Antibody variants against a Rhodococcus DUF3263 protein

A glutamate projects from a helix of the target, a DUF3263 domain-containing protein from Rhodococcus, toward the heavy chain of a designed antibody Fv. Nearby, a target tryptophan and tyrosine face the light chain. Nothing here is measured in a lab: every structure and outcome is a computed prediction.

Target sequence: MDLHEKDMLAFARTWQPYGGNDDQILPEFGISEPTFYQRVLALLARPRTVGLGDEERKALITFCMAKLREYGYPQRDRPGMTRQRAIRHS

Starting design: VH: QVQLQQSGPRLVRPSQTLSLTCAISGDSVSNEEVLWSWIRQSPSRGLEWLGRTRLAIQWLNDYAVSVKSRITVNPDTSRNQFTLQLNSVTPEDTALYYCARGPRFPALGGEGFTYWGQGTLVTVSS VL: QSALTQPASVSGSPGQSITISCTGTSSEGGKLHYVSWYQQHPDKAPKVLLYEVSKRASGVSSRFSGSKSGNTASLTISGLQAEDQADYHCSSITSGRSYVFGGGTKLTVL

In silico complex, binder last:
């Protein structure tokens, strides 16, 4: 996981218990809120451990999916596979 | 290895601006994985976080509500330092002022405010 | 008053264990998600002991441990030693992207 990916995950972990702090995503990362949550969700689908316990990982997945649903990007069409491929295209 | 060296006046008159500088060695003020904070300590209020600057897409600042209308924290990349300006000071701003470095986010696995300047006791008095 | 409440003082004898509490007193301080603990000796800057509630900072003795239950975080010092006599501060982040500190606890080793 590169430095940029580590920072996005850390942002999500930090603010998930407080509802997300979404207005800071664009100034922090230069990307939209839906793009941010899509990328974090894809990072969470990776088998690598980043110091996340199973409970926190599940909570973050649920949180990202709820956010994407709120922004109009429901995640029912291609579970897991599409996000993994999107991350690895770079 | 990382060291924070403070400088600035120790006596400031009421209504003036308190200005302090924190010079950084062993790291860059442009380090995107950390934040640069000012924290003060007084007998009546204990430790009080005042604000910070950090580099993301651009320089971003966050300030404590209690001082938000009076405070500015500025980076200086050419001198590898950051400054505190606190406007319109009163005797209640008398405190020991520290600069400190912390992780950009707690969830990066950082250890909190691990590097502190030496402290500057600022007295606000006529 | 600070958003985090600590007892003003606590005391113990060498070899004993003591616990210092840190309780959230508002909606902003009540989350206690990322609690840190700092030790401060006279005329010195604070030194981080614990972060993320219970993780020890580099070089910190295993005699220092941390926990959280509900709205209260705790620092426990076992095997109390004379050099543990200091002020102890808890801190947490807020939803407003700020940090808050407890009022501090003076530990006296008898």
């Amino acid at each position: 996981m590169d430095l940029h990916e580590k920072d996005m995950l850390a942002f999500a972990r930090t603010w998930q218990p407080y509802g997300g702090n979404d207005d800071q995503i664009l100034p922090e990362f230069g990307i939209s809120e839906p793009t941010f949550y899509q990328r974090v969700l894809a990072l969470l689908a990776r088998p690598r451990t980043v110091g996340l316990g199973d409970e926190e990982r599940k909570a973050l997945i649920t949180f990202c999916m709820a956010k994407l649903r709120e922004y109009g990007y429901p995640q029912r069409d291609r579970p897991g596979m599409t996000r993994q491929r999107a991350i690895r295209h770079s | 290895q990382v060291q924070l060296q403070q400088s600035g006046p120790r006596l400031v008159r009421p209504s003036q601006t308190l200005s302090l500088t924190c010079a950084i060695s062993g790291d860059s003020v442009s380090n995107e994985e950390v934040l640069w904070s000012w924290i003060r300590q007084s007998p009546s209020r204990g430790l009080e976080w005042l604000g910070r600057t950090r580099l993301a897409i651009q320089w971003l600042n966050d300030y404590a509500v209690s001082v938000k209308s009076r405070i500015t924290v500025n980076p200086d990349t050419s001198r590898n330092q950051f400054t505190l300006q606190l406007n319109s000071v009163t005797p209640e701003d008398t405190a020991l002022y520290y600069c400190a470095r912390g992780p950009r986010f707690p969830a990066l696995g950082g250890e909190g405010f691990t590097y502190w300047g030496q402290g500057t006791l600022v007295t606000v008095s006529s | 008053q600070s958003a985090l409440t600590q007892p003003a003082s606590v005391s113990g004898s060498p070899g004993q264990s003591i616990t210092i509490s840190c309780t959230g007193t508002s909606s902003e301080g009540g989350k206690l998600h990322y609690v840190s603990w700092y030790q401060q000796h006279p005329d010195k800057a604070p030194k981080v002991l614990l972060y993320e509630v219970s993780k020890r900072a580099s070089g910190v003795s295993s005699r220092f441990s941390g926990s959280k239950s509900g709205n209260t975080a705790s620092l426990t010092i076992s095997g109390l030693q004379a050099e543990d006599q200091a002020d102890y501060h808890c801190s947490s982040i807020t939803s407003g992207r700020s940090y808050v500190f407890g009022g501090g606890t003076k530990l006296t080793v008898l």

Numbering is sequential along each chain rather than by an antibody scheme. Binder residues are marked heavy-chain or light-chain, and all others belong to the target. Each trial is built on and compared with the running best, initially the starting design.

Problem 1. Does heavy-chain Arg104Asn make the binder–target association less stable?

Solution. Yes, the predicted association is less stable, so the mutation is dropped. The CDR-H3 arginine forms salt bridges with target Asp7 and Glu28 and hydrogen-bonds to the Glu28 backbone. The variant cannot be placed reliably, but a short, neutral asparagine probably cannot span both acids.

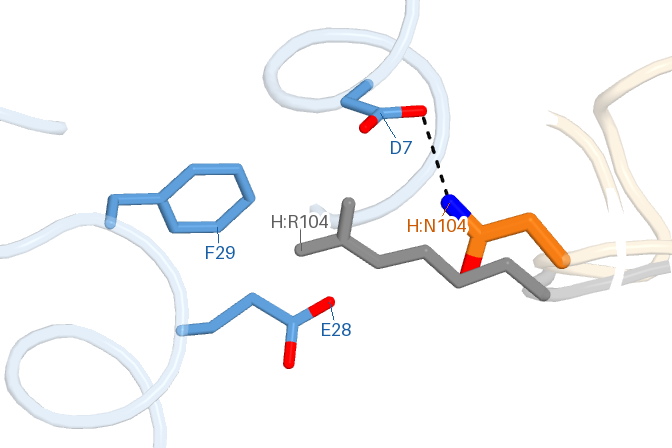
Heavy-chain Arg104Asn, with the old side chain gray, the new one orange, and target Asp7, Glu28 and Phe29 blue. Only one of the repeated predictions is pictured each time, with dashes for its possible hydrogen bonds; the text goes by what most predictions agree on, which may be fewer bonds.

Problem 2. Is heavy-chain Phe105Tyr predicted to strengthen or weaken binding?

Solution. Neither; predicted binding stays about the same, and the running best stands. Both rings rest against target Asp7, Ala10 and Phe11. Tyrosine replaces packing on Glu28 with a hydrogen bond, while Asp7 loses both its salt bridge to heavy-chain Arg104 and its closeness to the like-charged heavy-chain Glu33. These changes may cancel.

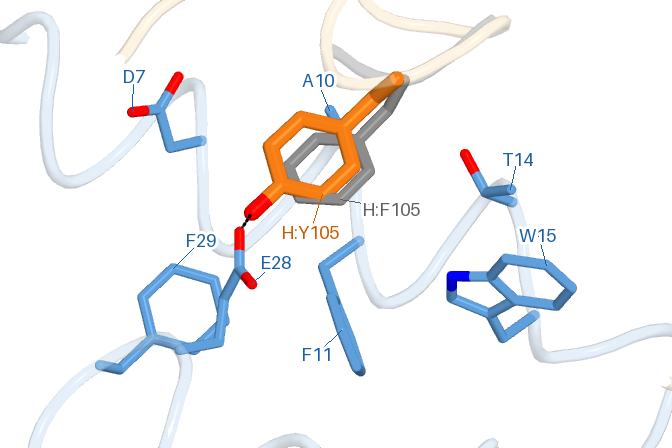
Heavy-chain Phe105Tyr among target Asp7, Ala10, Phe11 and Glu28.

Problem 3. What does heavy-chain Pro106Met/light-chain Tyr34Asn do to affinity?

Solution. It reduces predicted affinity and is discarded. Both original residues lie against target Thr14, and the variant has no trustworthy modelled position. Losing proline's rigidity or tyrosine's broad ring could be responsible, but the trial cannot separate them.

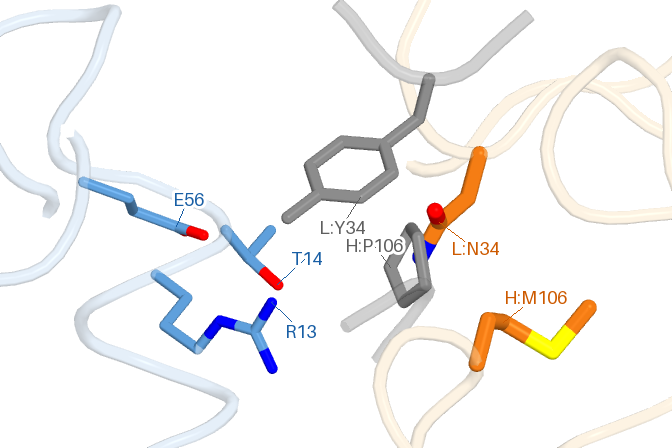
Heavy-chain Pro106Met/light-chain Tyr34Asn near target Arg13 and Thr14.

Problem 4. Is there any binding penalty from heavy-chain Arg54Tyr?

Solution. None; it is a predicted bonus, and the variant becomes the running best. In CDR-H2, a salt bridge to target Glu28 gives way to a hydrogen bond and packing on the same residue. Heavy-chain Gln58 and light-chain His33 gain hydrogen bonds to the backbones of target Pro27 and Thr14, respectively. With heavy-chain Arg104 already supplying a positive charge, Glu28 may be better served by a polar ring.

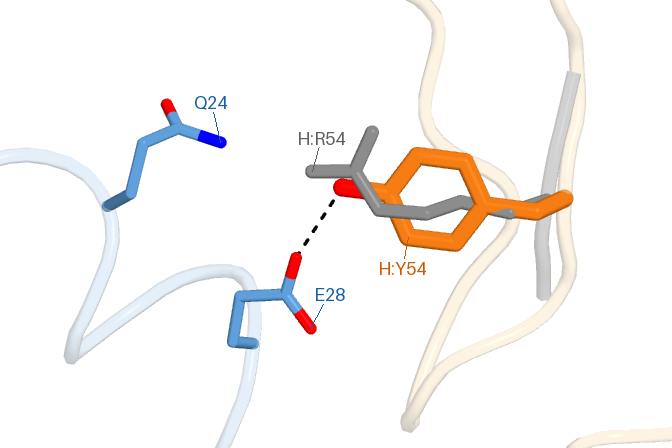
Heavy-chain Arg54Tyr beside target Gln24 and Glu28.

Problem 5. Does heavy-chain Ile57Asn leave binding intact?

Solution. Yes, predicted binding is essentially untouched, and isoleucine stays. Asparagine keeps the contact with target Phe29 and trades packing on Glu28 for a backbone-to-backbone hydrogen bond. Light-chain Arg97 gains a salt bridge to Glu28 but loses its hydrogen bond to Asn21, and heavy-chain Gln58 loses its bond to Pro27. The exchange appears even.

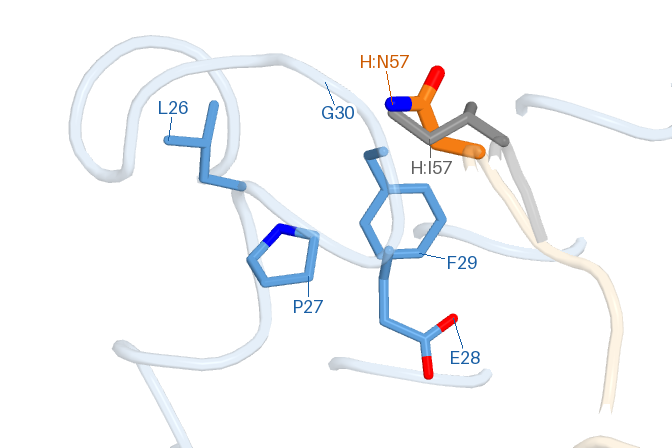
Heavy-chain Ile57Asn near target Pro27, Glu28 and Phe29.

Problem 6. Does light-chain His33Ala/Ile93Leu make the association less stable?

Solution. No, the modelled association becomes more stable, and both mutations are carried forward. Alanine keeps histidine's contact with target Pro17 but gives up Tyr18 and the Thr14 backbone. Leucine still meets Trp15 and bonds to Tyr18 through its backbone, though it no longer packs on that ring. Meanwhile, heavy-chain Ala107 reaches Thr14 and light-chain Tyr34 hydrogen-bonds to the Arg13 backbone. The gain may come from these neighbors settling, and neither mutation can be credited alone.

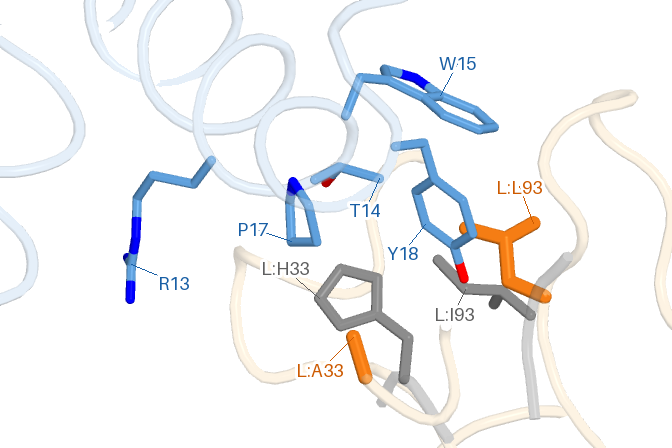
Light-chain His33Ala/Ile93Leu with target Thr14, Trp15, Pro17 and Tyr18.

Problem 7. Is heavy-chain Leu60Lys/Pro106Tyr predicted to strengthen or weaken binding?

Solution. It is predicted to weaken it, so neither mutation is kept. Leucine covers target Pro27 and Glu28, whereas lysine touches only Glu28, and heavy-chain Gln58 lets go of the Pro27 backbone. Tyrosine replaces proline's packing on Thr14 with a backbone hydrogen bond. Lost nonpolar contact at either site could explain the decline.

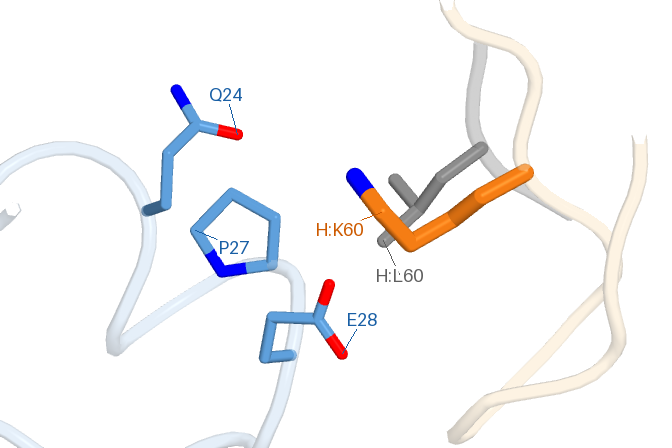
Heavy-chain Leu60Lys beside target Gln24, Pro27 and Glu28.

Problem 8. What does heavy-chain Ala56Tyr do to affinity?

Solution. It greatly reduces predicted affinity, and alanine stays. Alanine sits against target Glu28. With tyrosine, the binder shifts: the new side chain hydrogen-bonds to His4 and leans on Asp7, while heavy-chain Tyr54 and heavy-chain Ile57 lose their hold on Glu28. The original arrangement probably has no room for a ring here.

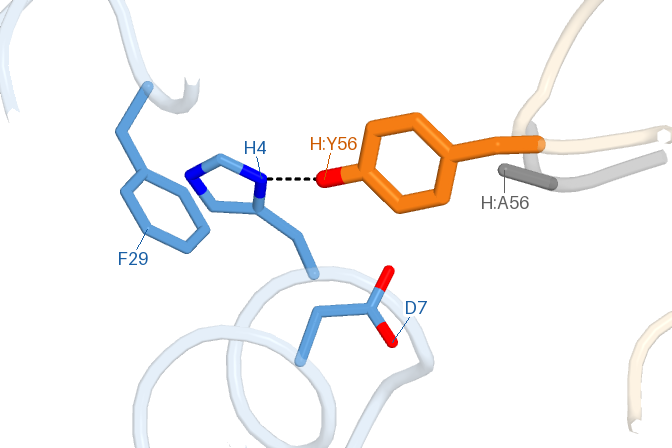
Heavy-chain Ala56Tyr with target His4, Asp7 and Phe29, the old binder laid onto the new pose.

Problem 9. Is there any binding penalty from light-chain Tyr34Val/Arg97Ser?

Solution. Yes, a large predicted penalty, and the pair is dropped. The tyrosine bonds to the target's Arg13 backbone and touches Thr14. The arginine lies along Trp15, Asn21 and Gln24, hydrogen-bonds to Asn21 and forms a salt bridge with Asp23. The variant's placement is uncertain, but both replacements seem too short to preserve these contacts.

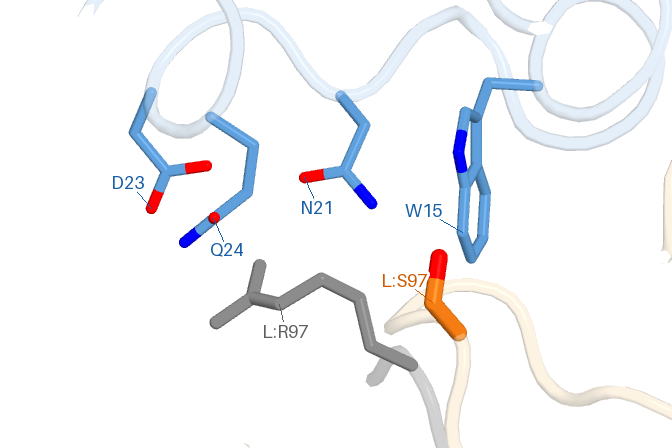
Light-chain Arg97Ser, laid onto the earlier design's pose, with target Trp15, Asn21, Asp23 and Gln24.

Problem 10. Does heavy-chain Glu32Arg/Leu108Trp with light-chain Ala33Gly leave binding intact?

Solution. Yes, computed binding is essentially unchanged, and the running best stands. Heavy-chain position 32 has no steady contact either way. Tryptophan extends leucine's contact with target Ala10 to Lys6, Leu9, Arg13 and Leu52, while glycine loses Pro17 and only grazes Tyr18. Either the effects offset each other or the extra surface adds little.

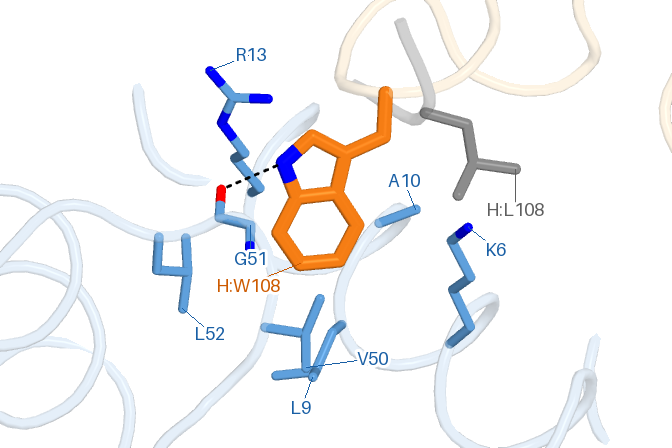
Heavy-chain Leu108Trp among target Lys6, Leu9, Ala10, Arg13 and Leu52.

Problem 11. Does heavy-chain Arg104Tyr make the association less stable?

Solution. Yes, the predicted association is far less stable, so arginine stays. No dependable arrangement emerges for the variant. Tyrosine offers bulk but cannot form arginine's salt bridges to target Asp7 and Glu28. Together with the asparagine result, this suggests that the position needs positive charge.

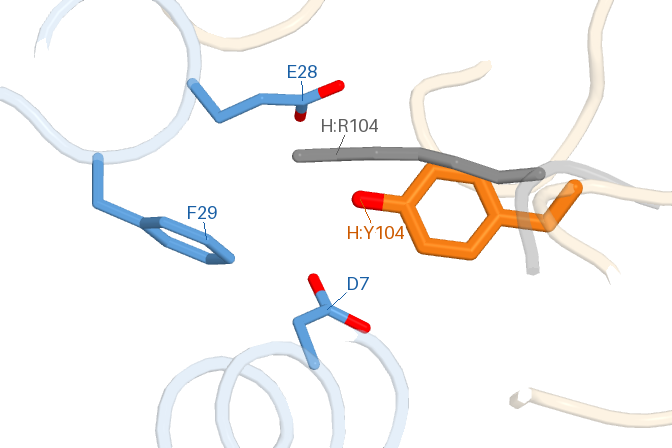
Heavy-chain Arg104Tyr, laid onto the earlier design's pose, with target Asp7, Glu28 and Phe29.

Problem 12. Is heavy-chain Phe105Met/light-chain Ser95Trp predicted to strengthen or weaken binding?

Solution. It is predicted to weaken it sharply and is discarded. Methionine retains phenylalanine's contacts with target Asp7, Ala10 and Phe11, and tryptophan meets Tyr18 as serine does. Heavy-chain Ala107 slips off Thr14, but the contacts neither explain so large a drop nor show which mutation causes it.

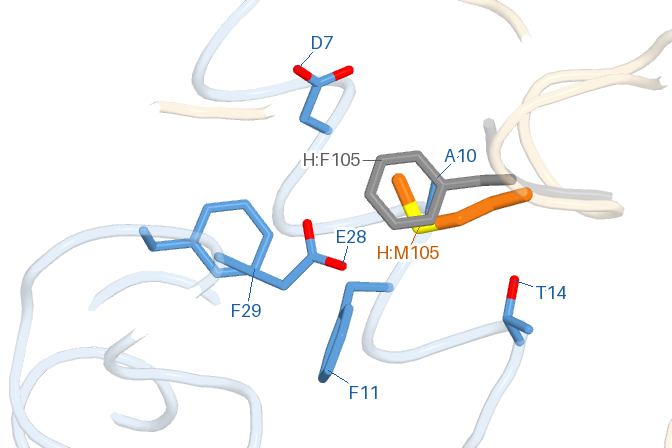
Heavy-chain Phe105Met among target Asp7, Ala10 and Phe11.

Problem 13. What does light-chain Arg97Leu do to affinity?

Solution. It reduces predicted affinity and is not kept. Leucine preserves the packing against target Trp15, Asn21 and Gln24, but loses the Asn21 hydrogen bond and the Asp23 salt bridge. Heavy-chain Ala107 again leaves Thr14. Arginine's charged tip thus appears to contribute something that a hydrocarbon cannot.

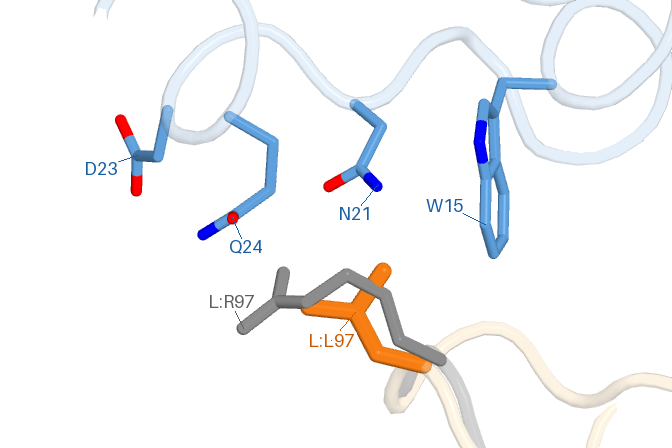
Light-chain Arg97Leu beside target Trp15, Asn21, Asp23 and Gln24.

Problem 14. Is there any binding penalty from heavy-chain Glu32Arg/Leu35Ser with light-chain Ala33Ile?

Solution. None; predicted binding improves, and all three join the running best. Isoleucine covers target Pro17 and Tyr18, where alanine reaches only Pro17. The arginine just brushes Asp7, and heavy-chain position 35 has no steady contact before or after. Heavy-chain Phe105 trades Asp7 for Glu28, and the heavy-chain Ala107 backbone bonds to Thr14. Fuller nonpolar packing and a more suitable charge near Asp7 are both plausible causes, but neither is isolated.

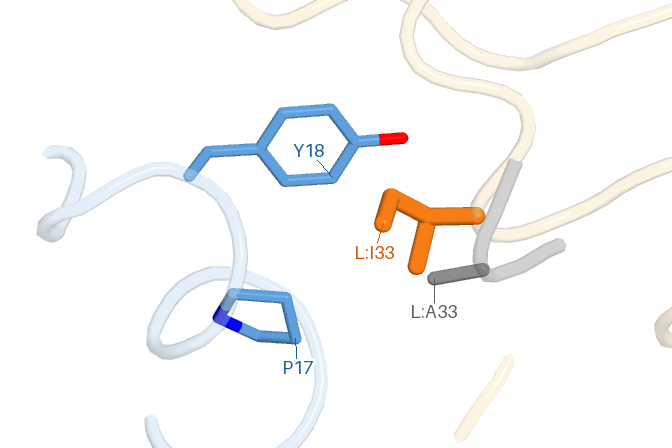
Light-chain Ala33Ile beside target Pro17 and Tyr18.

Problem 15. Does heavy-chain Ala107Thr/light-chain Tyr34Trp leave binding intact?

Solution. Yes, predicted binding is about the same, and the pair is not adopted. Alanine packs against target Ala10, Arg13 and Thr14; threonine keeps the Arg13 contact and hydrogen-bonds to Thr14 and the Ala10 backbone. Tryptophan, like tyrosine, covers Thr14 and Tyr18, but bonds to the backbone of Thr14 instead of Arg13. Arg13 gains a salt bridge with light-chain Glu52 yet also nears the like-charged light-chain Lys55, so the changes may balance.

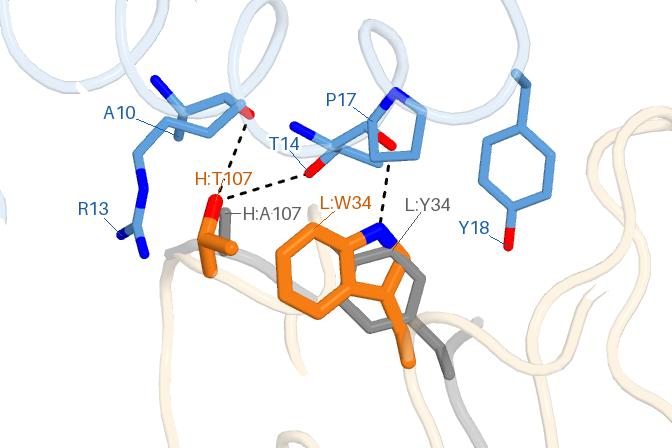
Heavy-chain Ala107Thr/light-chain Tyr34Trp with target Ala10, Arg13, Thr14 and Tyr18.

The best design overall comes from trial 14 and is predicted to bind far better than the start. It carries heavy-chain Glu32Arg/Leu35Ser/Arg54Tyr and light-chain His33Ile/Ile93Leu.

Final design: VH: QVQLQQSGPRLVRPSQTLSLTCAISGDSVSNREVSWSWIRQSPSRGLEWLGRTYLAIQWLNDYAVSVKSRITVNPDTSRNQFTLQLNSVTPEDTALYYCARGPRFPALGGEGFTYWGQGTLVTVSS VL: QSALTQPASVSGSPGQSITISCTGTSSEGGKLIYVSWYQQHPDKAPKVLLYEVSKRASGVSSRFSGSKSGNTASLTISGLQAEDQADYHCSSLTSGRSYVFGGGTKLTVL

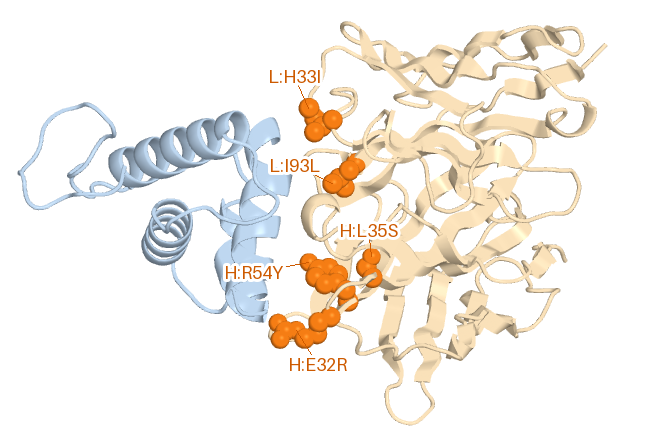
The final complex, with the target pale blue, the binder pale orange and side chains that differ from the start as orange spheres.

The predictions favor a binder that surrounds target Glu28: arginine at heavy-chain 104 to bridge it and Asp7, tyrosine at heavy-chain 54 to pack and hydrogen-bond, and a small residue at heavy-chain 56. Around target Trp15 and Asp23, they favor arginine at light-chain 97, which supplies both packing and charge.

Less firmly, since the evidence comes mostly from combined mutations, they favor aromatic rings at heavy-chain 105 and light-chain 34, proline at heavy-chain 106, and aliphatic side chains at heavy-chain 60 and light-chain 33 and 93. Heavy-chain 57, 107 and 108 appear more tolerant. The changes to avoid are neutral replacements for either anchoring arginine and bulk at heavy-chain 56, and added contacts alone do not ensure better predicted binding.